# Nanobody substitutions against a putative pterin-4-alpha-carbinolamine dehydratase

The target was a putative pterin-4-alpha-carbinolamine dehydratase from Chlorobiales, possibly a single domain of the full protein. The site lay mainly on two helices and an adjoining loop, where hydrophobic side chains sat among charged ones. The binder was a 119-residue nanobody. Every structure here, and every gain, loss or tie, is a computed estimate rather than a measurement.

Target sequence: MKTPLLSDSEIQQQLASLNGWTINGTVLEKKFSFVYKQGEPSPFMRGLFLVERIASLAEAADHHPDITLTYPAVTVQLTTHDSGGLTEKDFALAKRIDLIG

Starting nanobody: QVQLQESGGGLVQAGGSLRLSCAASGSISRMLSVGWYRQAPGKLRELVAAIAFLGLTIYADSVKGRFTISRDNAKNTVYLQMNSLKAEDTAVYYCNAKEVRVDTDIDYWGQGTQVTVSS

Here is the predicted structure of the unmutated complex.
């Protein structure tokens, strides 16, 4: 059973409620950047800590993004492969990720 | 609503140890993260250590190797073991827990406990 695709108007409405997400084709994407600051954990470790928290949210939602961790950044990419595009699942998880990022 | 109460602060000589405790009035096992922050006079509050839901720990560079964060979910308590204390560790230490709900997040904060390290 597939989750329905969102319409273009629904996508724009949902995107307006998010912070810093963009759409690239059928992918909803956000990059979280970390700047070195003396005394804080390294950017890589702050990124890894974010990844684990995102993974916990994703597992609870049974909807999993692609996550790329680099030294200065975490990139999160969401799509619903079975539906061939963006669904409510993608935006619901992105909204929760915005609450922690 | 969860309430957090810190204890275990006090005056200690440099090189000494303290163990801070943070008792929660509710379950911490479902928190996205729990942790310790500190604030020295005239400075911003800064992360000391935290534990994410699945157990990953993170430490400020200034405390690595000296401080250890742990939690006991059955007792709803978070701990900070502070060894090899230095004057620069003097601050008010705050317990934090982060909960994410469907449409919102909640940061719970304790009232803080003073740690003073004499040189």
């Amino acid at each position: 059973m597939k989750t329905p695709l969102l319409s273009d108007s629904e996508i724009q409405q949902q995107l307006a409620s998010l912070n810093g997400w963009t759409i690239n084709g059928t992918v909803l994407e956000k990059k979280f950047s970390f700047v070195y600051k003396q005394g804080e954990p390294s950017p890589f470790m702050r990124g890894l800590f974010l990844v684990e928290r995102i993974a916990s949210l994703a597992e609870a939602a049974d909807h999993h993004p692609d996550i790329t961790l680099t030294y200065p950044a975490v990139t999160v990419q969401l799509t619903t492969h079975d539906s061939g595009g963006l669904t409510e699942k993608d935006f619901a998880l992105a909204k929760r990720i915005d609450l922690i990022g | 609503q969860v309430q957090l109460q810190e204890s275990g602060g006090g005056l200690v000589q440099a090189g000494g140890s303290l163990r801070l405790s943070c008792a929660a009035s509710g379950s911490i096992s479902r928190m996205l993260s729990v942790g310790w922050y500190r604030q020295a006079p005239g400075k911003l509050r800064e992360l000391v250590a935290a534990i994410a839901f699945l157990g990953l720990t993170i430490y400020a560079d200034s405390v690595k190797g000296r401080f250890t964060i742990s939690r006991d979910n059955a007792k709803n308590t978070v701990y900070l073991q502070m060894n090899s204390l230095k004057a620069e560790d003097t601050a008010v230490y705050y317990c934090n827990a982060k909960e994410v709900r469907v449409d919102t997040d909640i940061d719970y904060w304790g009232q803080g406990t003073q740690v003073t390290v004499s040189s």

Numbering runs sequentially along each chain and follows no antibody scheme. At the start, the nanobody's CDR2 covered the target's first helix around F49 and E52, CDR3 reached L99 and I100 on the second, and CDR1 touched both. The framework met the target's loop at G39 and P41. Each candidate was built on the running best and compared with it.

## G55Q

The binder's G55, in CDR2, only grazed the target's E52. With glutamine there, the predicted effect was negative, and the starting design remained the running best. The candidate could not be placed reliably, so no contacts explain the loss. Glycine allows backbone angles that other residues resist, and this turn may have needed them.

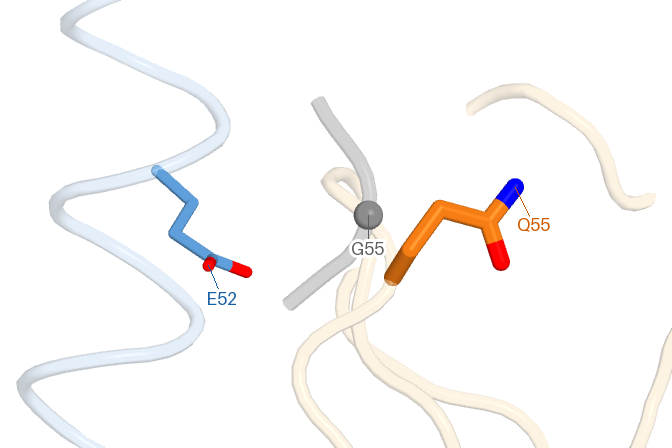
G55Q near the target's E52, with the old side chain in gray, the new one in orange and target residues in blue. In every panel, a dashed line is a polar contact in that particular model; the discussion ignores those that don't recur across predictions.

## V102G

In CDR3, the binder's V102 had only marginal contact with the target's R96 and L99. Glycine was expected to help, and the candidate became the running best. The G102 backbone hydrogen-bonded to R96, while the neighboring binder residue D103 settled against the target's K95. Losing a rigid, beta-branched residue may have let the loop fit the helix better.

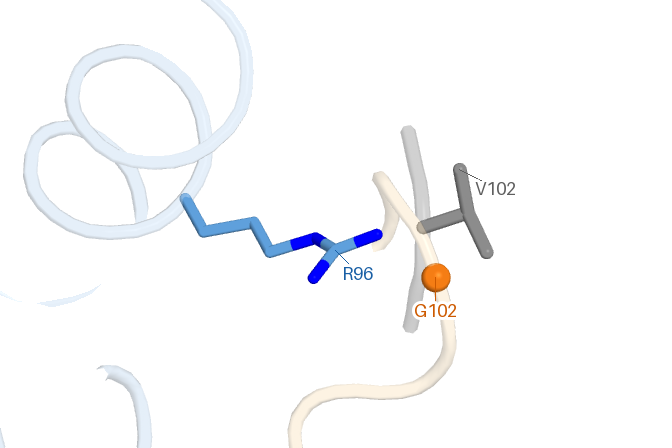
V102G beside the target's R96.

## L54F

The binder's L54, in CDR2, rested against the target's E52 and hydrogen-bonded to it through the backbone. Phenylalanine made the nanobody more likely to bind, by the model, and was carried forward. F54 kept both interactions and extended to the target's A55 and S56. Those small side chains probably left room for a flat ring to cover more of the helix.

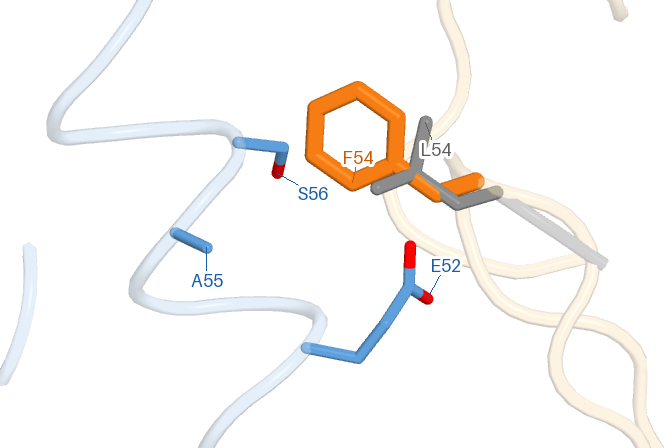
L54F with the target's E52, A55 and S56.

## L32P

From CDR1, the binder's L32 bridged the two target helices, touching R53, L57 and I100. Proline had a strongly negative predicted effect and was discarded. P32 still met R53 and I100 but no longer reached L57, and a new contact between the binder's V100 and the target's R96 did not compensate. The shorter ring probably filled the space poorly and may also have constrained the loop.

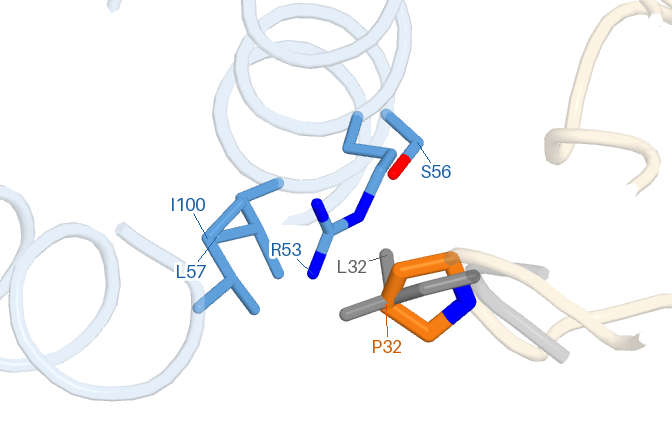
L32P among the target's R53, S56, L57 and I100.

## A50D

The binder's A50, in CDR2, lay against the ring of the target's F49. Aspartate was expected to hurt badly, so alanine stayed. D50 kept the F49 contact and formed a salt bridge with the target's R53. That arginine also gained a hydrogen bond from the binder's S33 but lost touch with L32. Stripping water from a carboxylate beside an aromatic ring probably cost more than the new polar bonds returned.

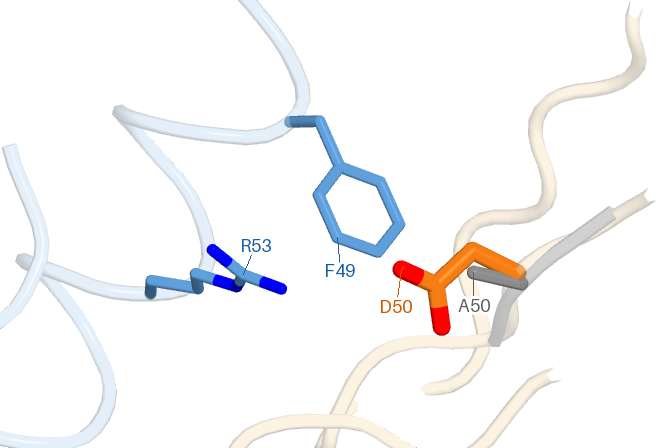
A50D next to the target's F49 and R53.

## K98F

In the running best, the CDR3 residue K98 leaned on the target's I100. Exchanging it for phenylalanine left the nanobody much less likely to bind, by the model, and the candidate was dropped. No dependable arrangement of the complex emerged. A large, wholly nonpolar ring may have been a poor fit here despite the hydrophobic neighbor.

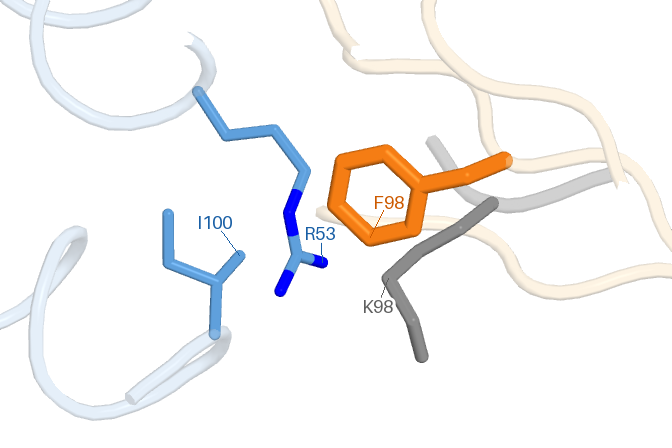
K98F near the target's R53 and I100, with the variant laid onto the earlier design's pose.

## K98H

Histidine was next to replace the binder's K98, the lysine touching the target's I100. The predicted effect was positive, giving a new running best. H98 also touched I100, so the contacts alone did not explain the gain. In the starting design, the lysine had sat near the target's positively charged R53. Histidine, usually neutral, could ease any such repulsion while being smaller and more polar than phenylalanine.

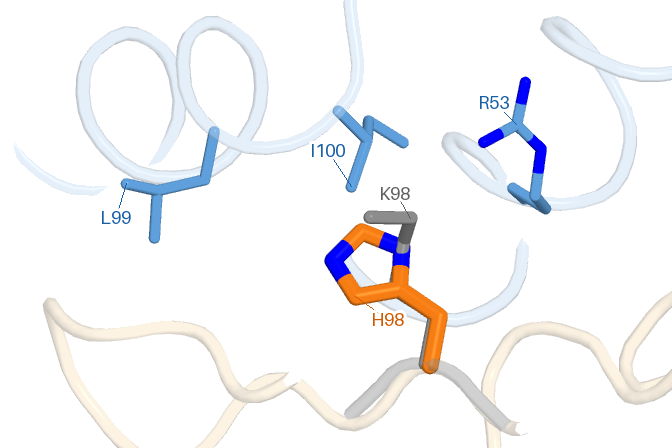
K98H with the target's R53, L99 and I100.

## A52L and Y59L

This candidate placed two leucines in CDR2. One replaced A52, which by then touched the target's F49 and E52, and the other replaced Y59, which only brushed the target's P41. Together they were expected to hurt severely, and neither was kept. The complex could not be modelled with confidence. Crowding at binder position 52 was a plausible cause, but this candidate could not separate the two substitutions.

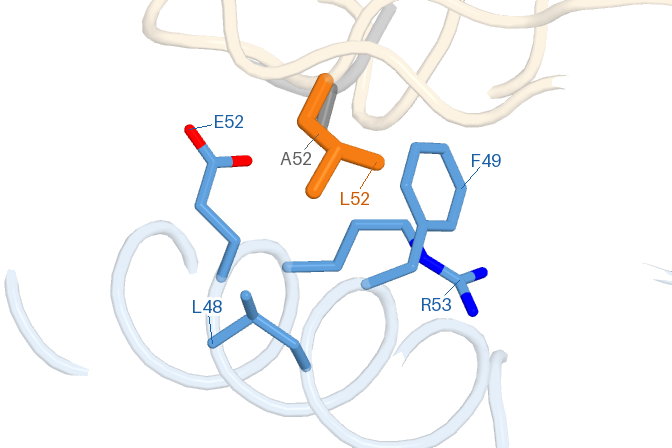
A52L near the target's L48, F49, E52 and R53, with the variant laid onto the earlier design's pose.

## F53K and I58L

Two other CDR2 residues changed together: F53, which touched the target's S56, became lysine, and I58, which lay across P41, M45, R46 and F49, became leucine. By the model, this candidate was more likely to bind, and both substitutions entered the running best.

K53 gave up the S56 contact but made a backbone hydrogen bond to the target's E52. L58 retained P41, M45 and F49 while releasing R46. The added bond or a better hydrophobic fit could have been responsible, and neither substitution was tested alone.

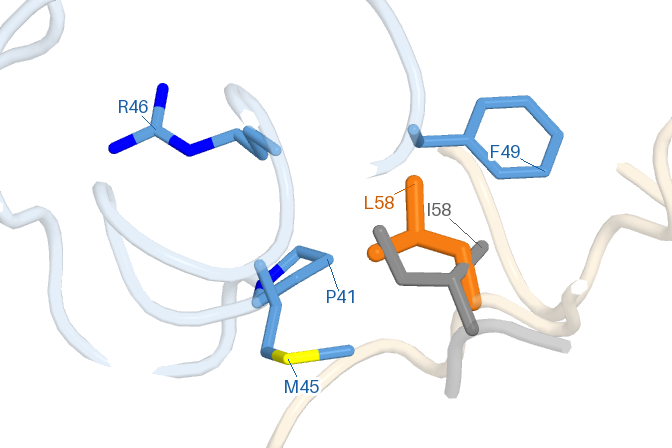
I58L with the target's P41, M45, R46 and F49.

## A52V

The binder's A52, still against the target's F49 and E52, was now changed on its own to valine. The predicted effect was large and negative, and the running best stood. V52 touched the same residues, but the binder's K53 and L56 both lost their backbone hydrogen bonds to E52. The extra bulk probably shifted the loop away from the glutamate, which would also fit the result of the pair containing A52L.

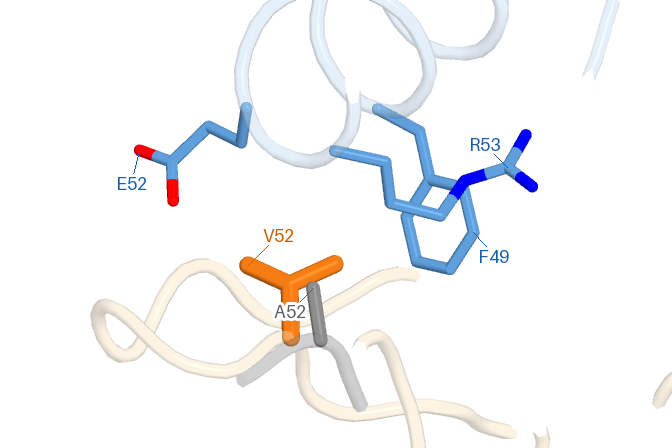
A52V against the target's F49, E52 and R53.

## Y59F

The binder's Y59 sat at the fringe of the interface, scarcely reaching the target's P41. Removing its hydroxyl had an essentially neutral predicted effect, and tyrosine was retained. F59 was just as peripheral, suggesting that the hydroxyl contributed little to the interface.

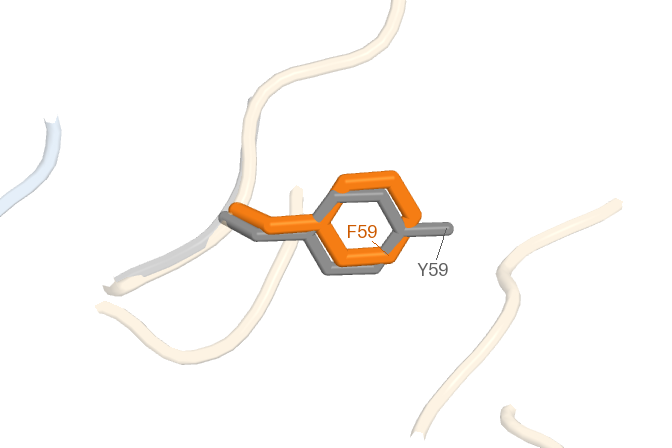
Y59F, with no target residue close enough to be drawn.

## L56F

In CDR2, the binder's L56 nestled against the target's L48, F49 and E52, with a backbone hydrogen bond to E52. Phenylalanine was expected to hurt and was not adopted. F56 preserved those interactions and added the target's M45, and the binder's G55 gained a backbone bond to E52. However, the binder's S33 came away from F49. The ring may have disturbed the fit around F49, though the contacts gave no clear explanation.

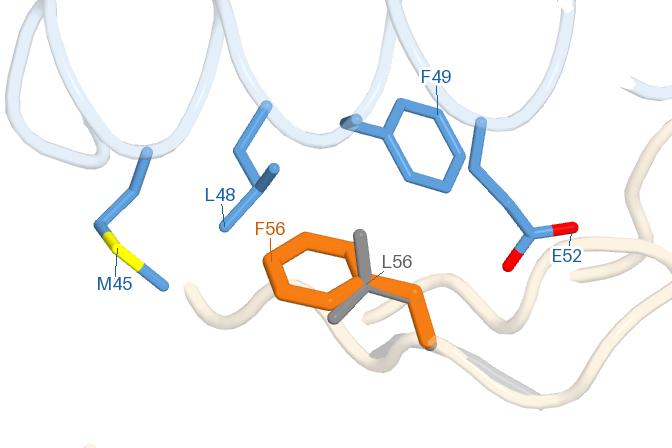
L56F with the target's M45, L48, F49 and E52.

## L32Y

The binder's L32, by this point touching the target's R53 and L57, was replaced with tyrosine. The model made this candidate far less likely to bind, and leucine stayed.

Y32 kept both contacts, but CDR3 loosened. The binder's V100 left the target's L57, G102 lost its hydrogen bond to R96, and D103 lost a salt bridge that it had by then formed with the same arginine. The bulky ring probably displaced the neighboring loop. Taken with the proline result, this suggested a space suited to leucine's size and shape.

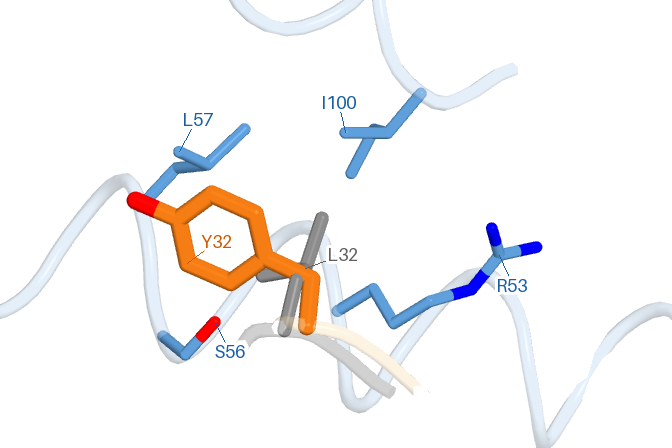
L32Y among the target's R53, S56, L57 and I100.

## L56F and L58E

Phenylalanine returned at the binder's L56, which touched the target's L48, F49 and E52. It was paired with glutamate at L58, which covered the target's P41, M45 and F49. The combination had a strongly negative predicted effect and was set aside.

F56 lost F49, E58 lost M45, and the binder's K53 no longer hydrogen-bonded to E52. Since L56F alone had carried a milder penalty, the glutamate probably added to it by bringing a charge onto a hydrophobic patch. L58E was not tested separately.

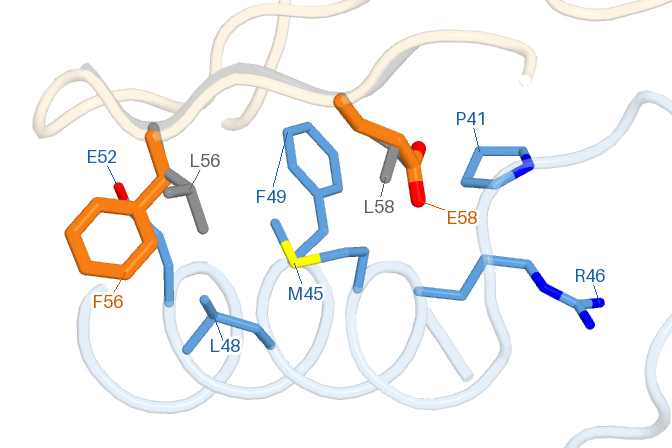
L56F and L58E with the target's P41, M45, R46, L48, F49 and E52.

## H98R

Arginine took the place of the binder's H98, which rested on the target's I100. This was expected to hurt a great deal, so histidine remained. R98 hydrogen-bonded to the backbone of the target's L99, but it lost I100 and brought its positive charge close to R53. Repulsion was a likely cause, consistent with histidine's advantage over lysine. The earlier phenylalanine result suggested that neutrality alone was not enough.

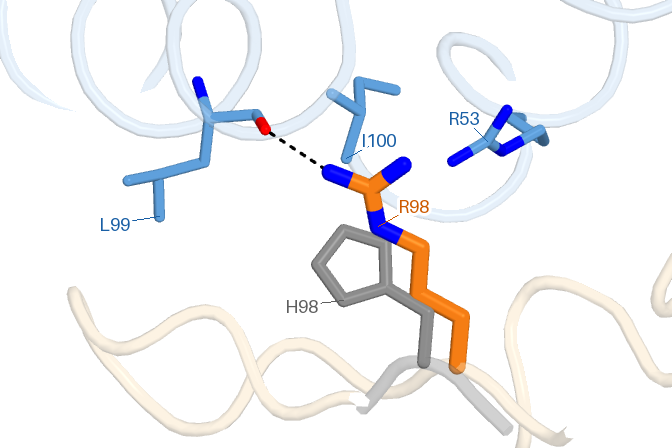
H98R near the target's R53, L99 and I100.

## G102W

The binder's G102, whose backbone bonded to the target's R96, became tryptophan. The candidate was about as likely to bind as the running best, by the model, and glycine was kept.

W102 only skimmed R96, and the D103 salt bridge disappeared. In CDR2, the binder's K53 gained contact with the target's S56 while A52 lost E52. These shifts did not explain the tie. Evidently the position could accommodate bulk, so glycine's earlier gain may have reflected the removal of valine more than a need for small size.

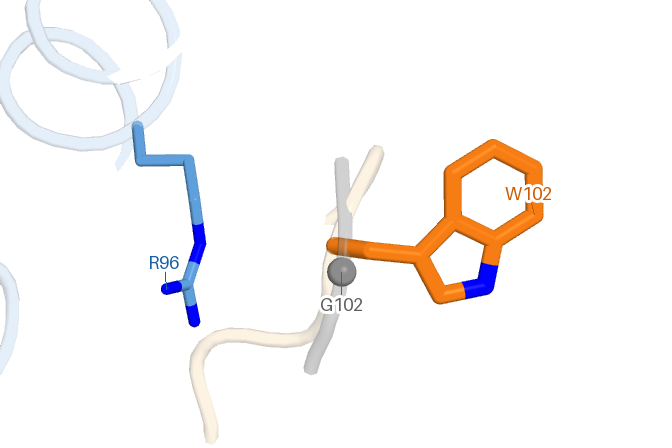
G102W beside the target's R96.

## F54Y

The binder's F54 lay on the target's E52 and S56, with its backbone hydrogen-bonded to E52. Tyrosine was expected neither to help nor to hurt appreciably, and the running best was unchanged. Y54 made the same contacts, suggesting that the ring mattered and the hydroxyl added little.

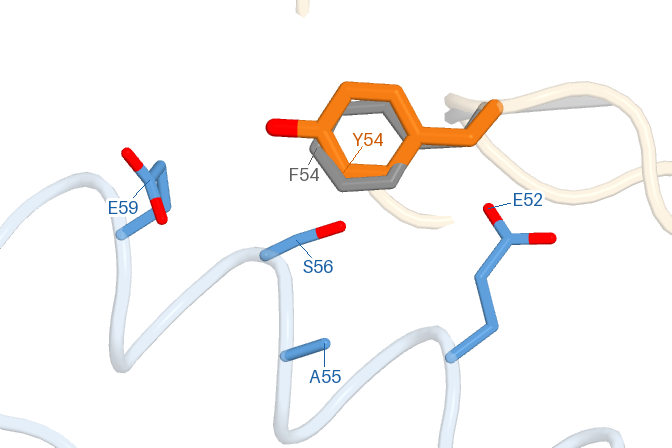
F54Y with the target's E52, A55, S56 and E59.

## The final design and what the target favored

The overall best carried V102G, L54F, K98H, F53K and I58L. It was far more likely to bind than the starting nanobody, by the model, and its interface was predicted with confidence.

Final nanobody: QVQLQESGGGLVQAGGSLRLSCAASGSISRMLSVGWYRQAPGKLRELVAAIAKFGLTLYADSVKGRFTISRDNAKNTVYLQMNSLKAEDTAVYYCNAHEVRGDTDIDYWGQGTQVTVSS

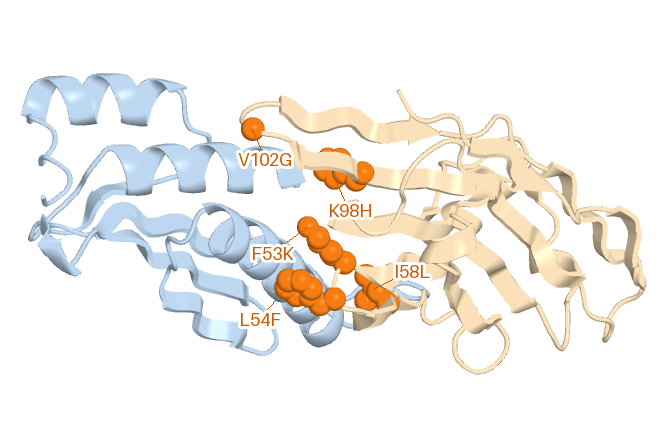
The whole final complex, with the target in pale blue, the binder in pale orange and side chains that differ from the start as orange spheres.

The predictions favored a close fit of CDR2 around the target's F49 and E52. On the binder, that meant small alanines at 50 and 52, leucines at 56 and 58 over the hydrophobic patch, and glycine at 55. An aromatic ring suited position 54, and the backbones of K53, F54 and L56 hydrogen-bonded to the target's E52. K53 and L58 were supported only as a pair.

Toward the second helix, the predictions favored the binder's L32 against the target's R53 and L57, and a compact, probably neutral H98 against I100. The binder's G102 and D103 engaged the target's R96, although tryptophan did about as well at 102.

The changes to avoid, by the model, were acidic residues beside the target's F49, positive charge at binder position 98 near R53, extra bulk at 32, 52 or 56, proline at 32 and phenylalanine at 98. A new salt bridge or added contact was no assurance of a predicted gain when the surrounding fit suffered.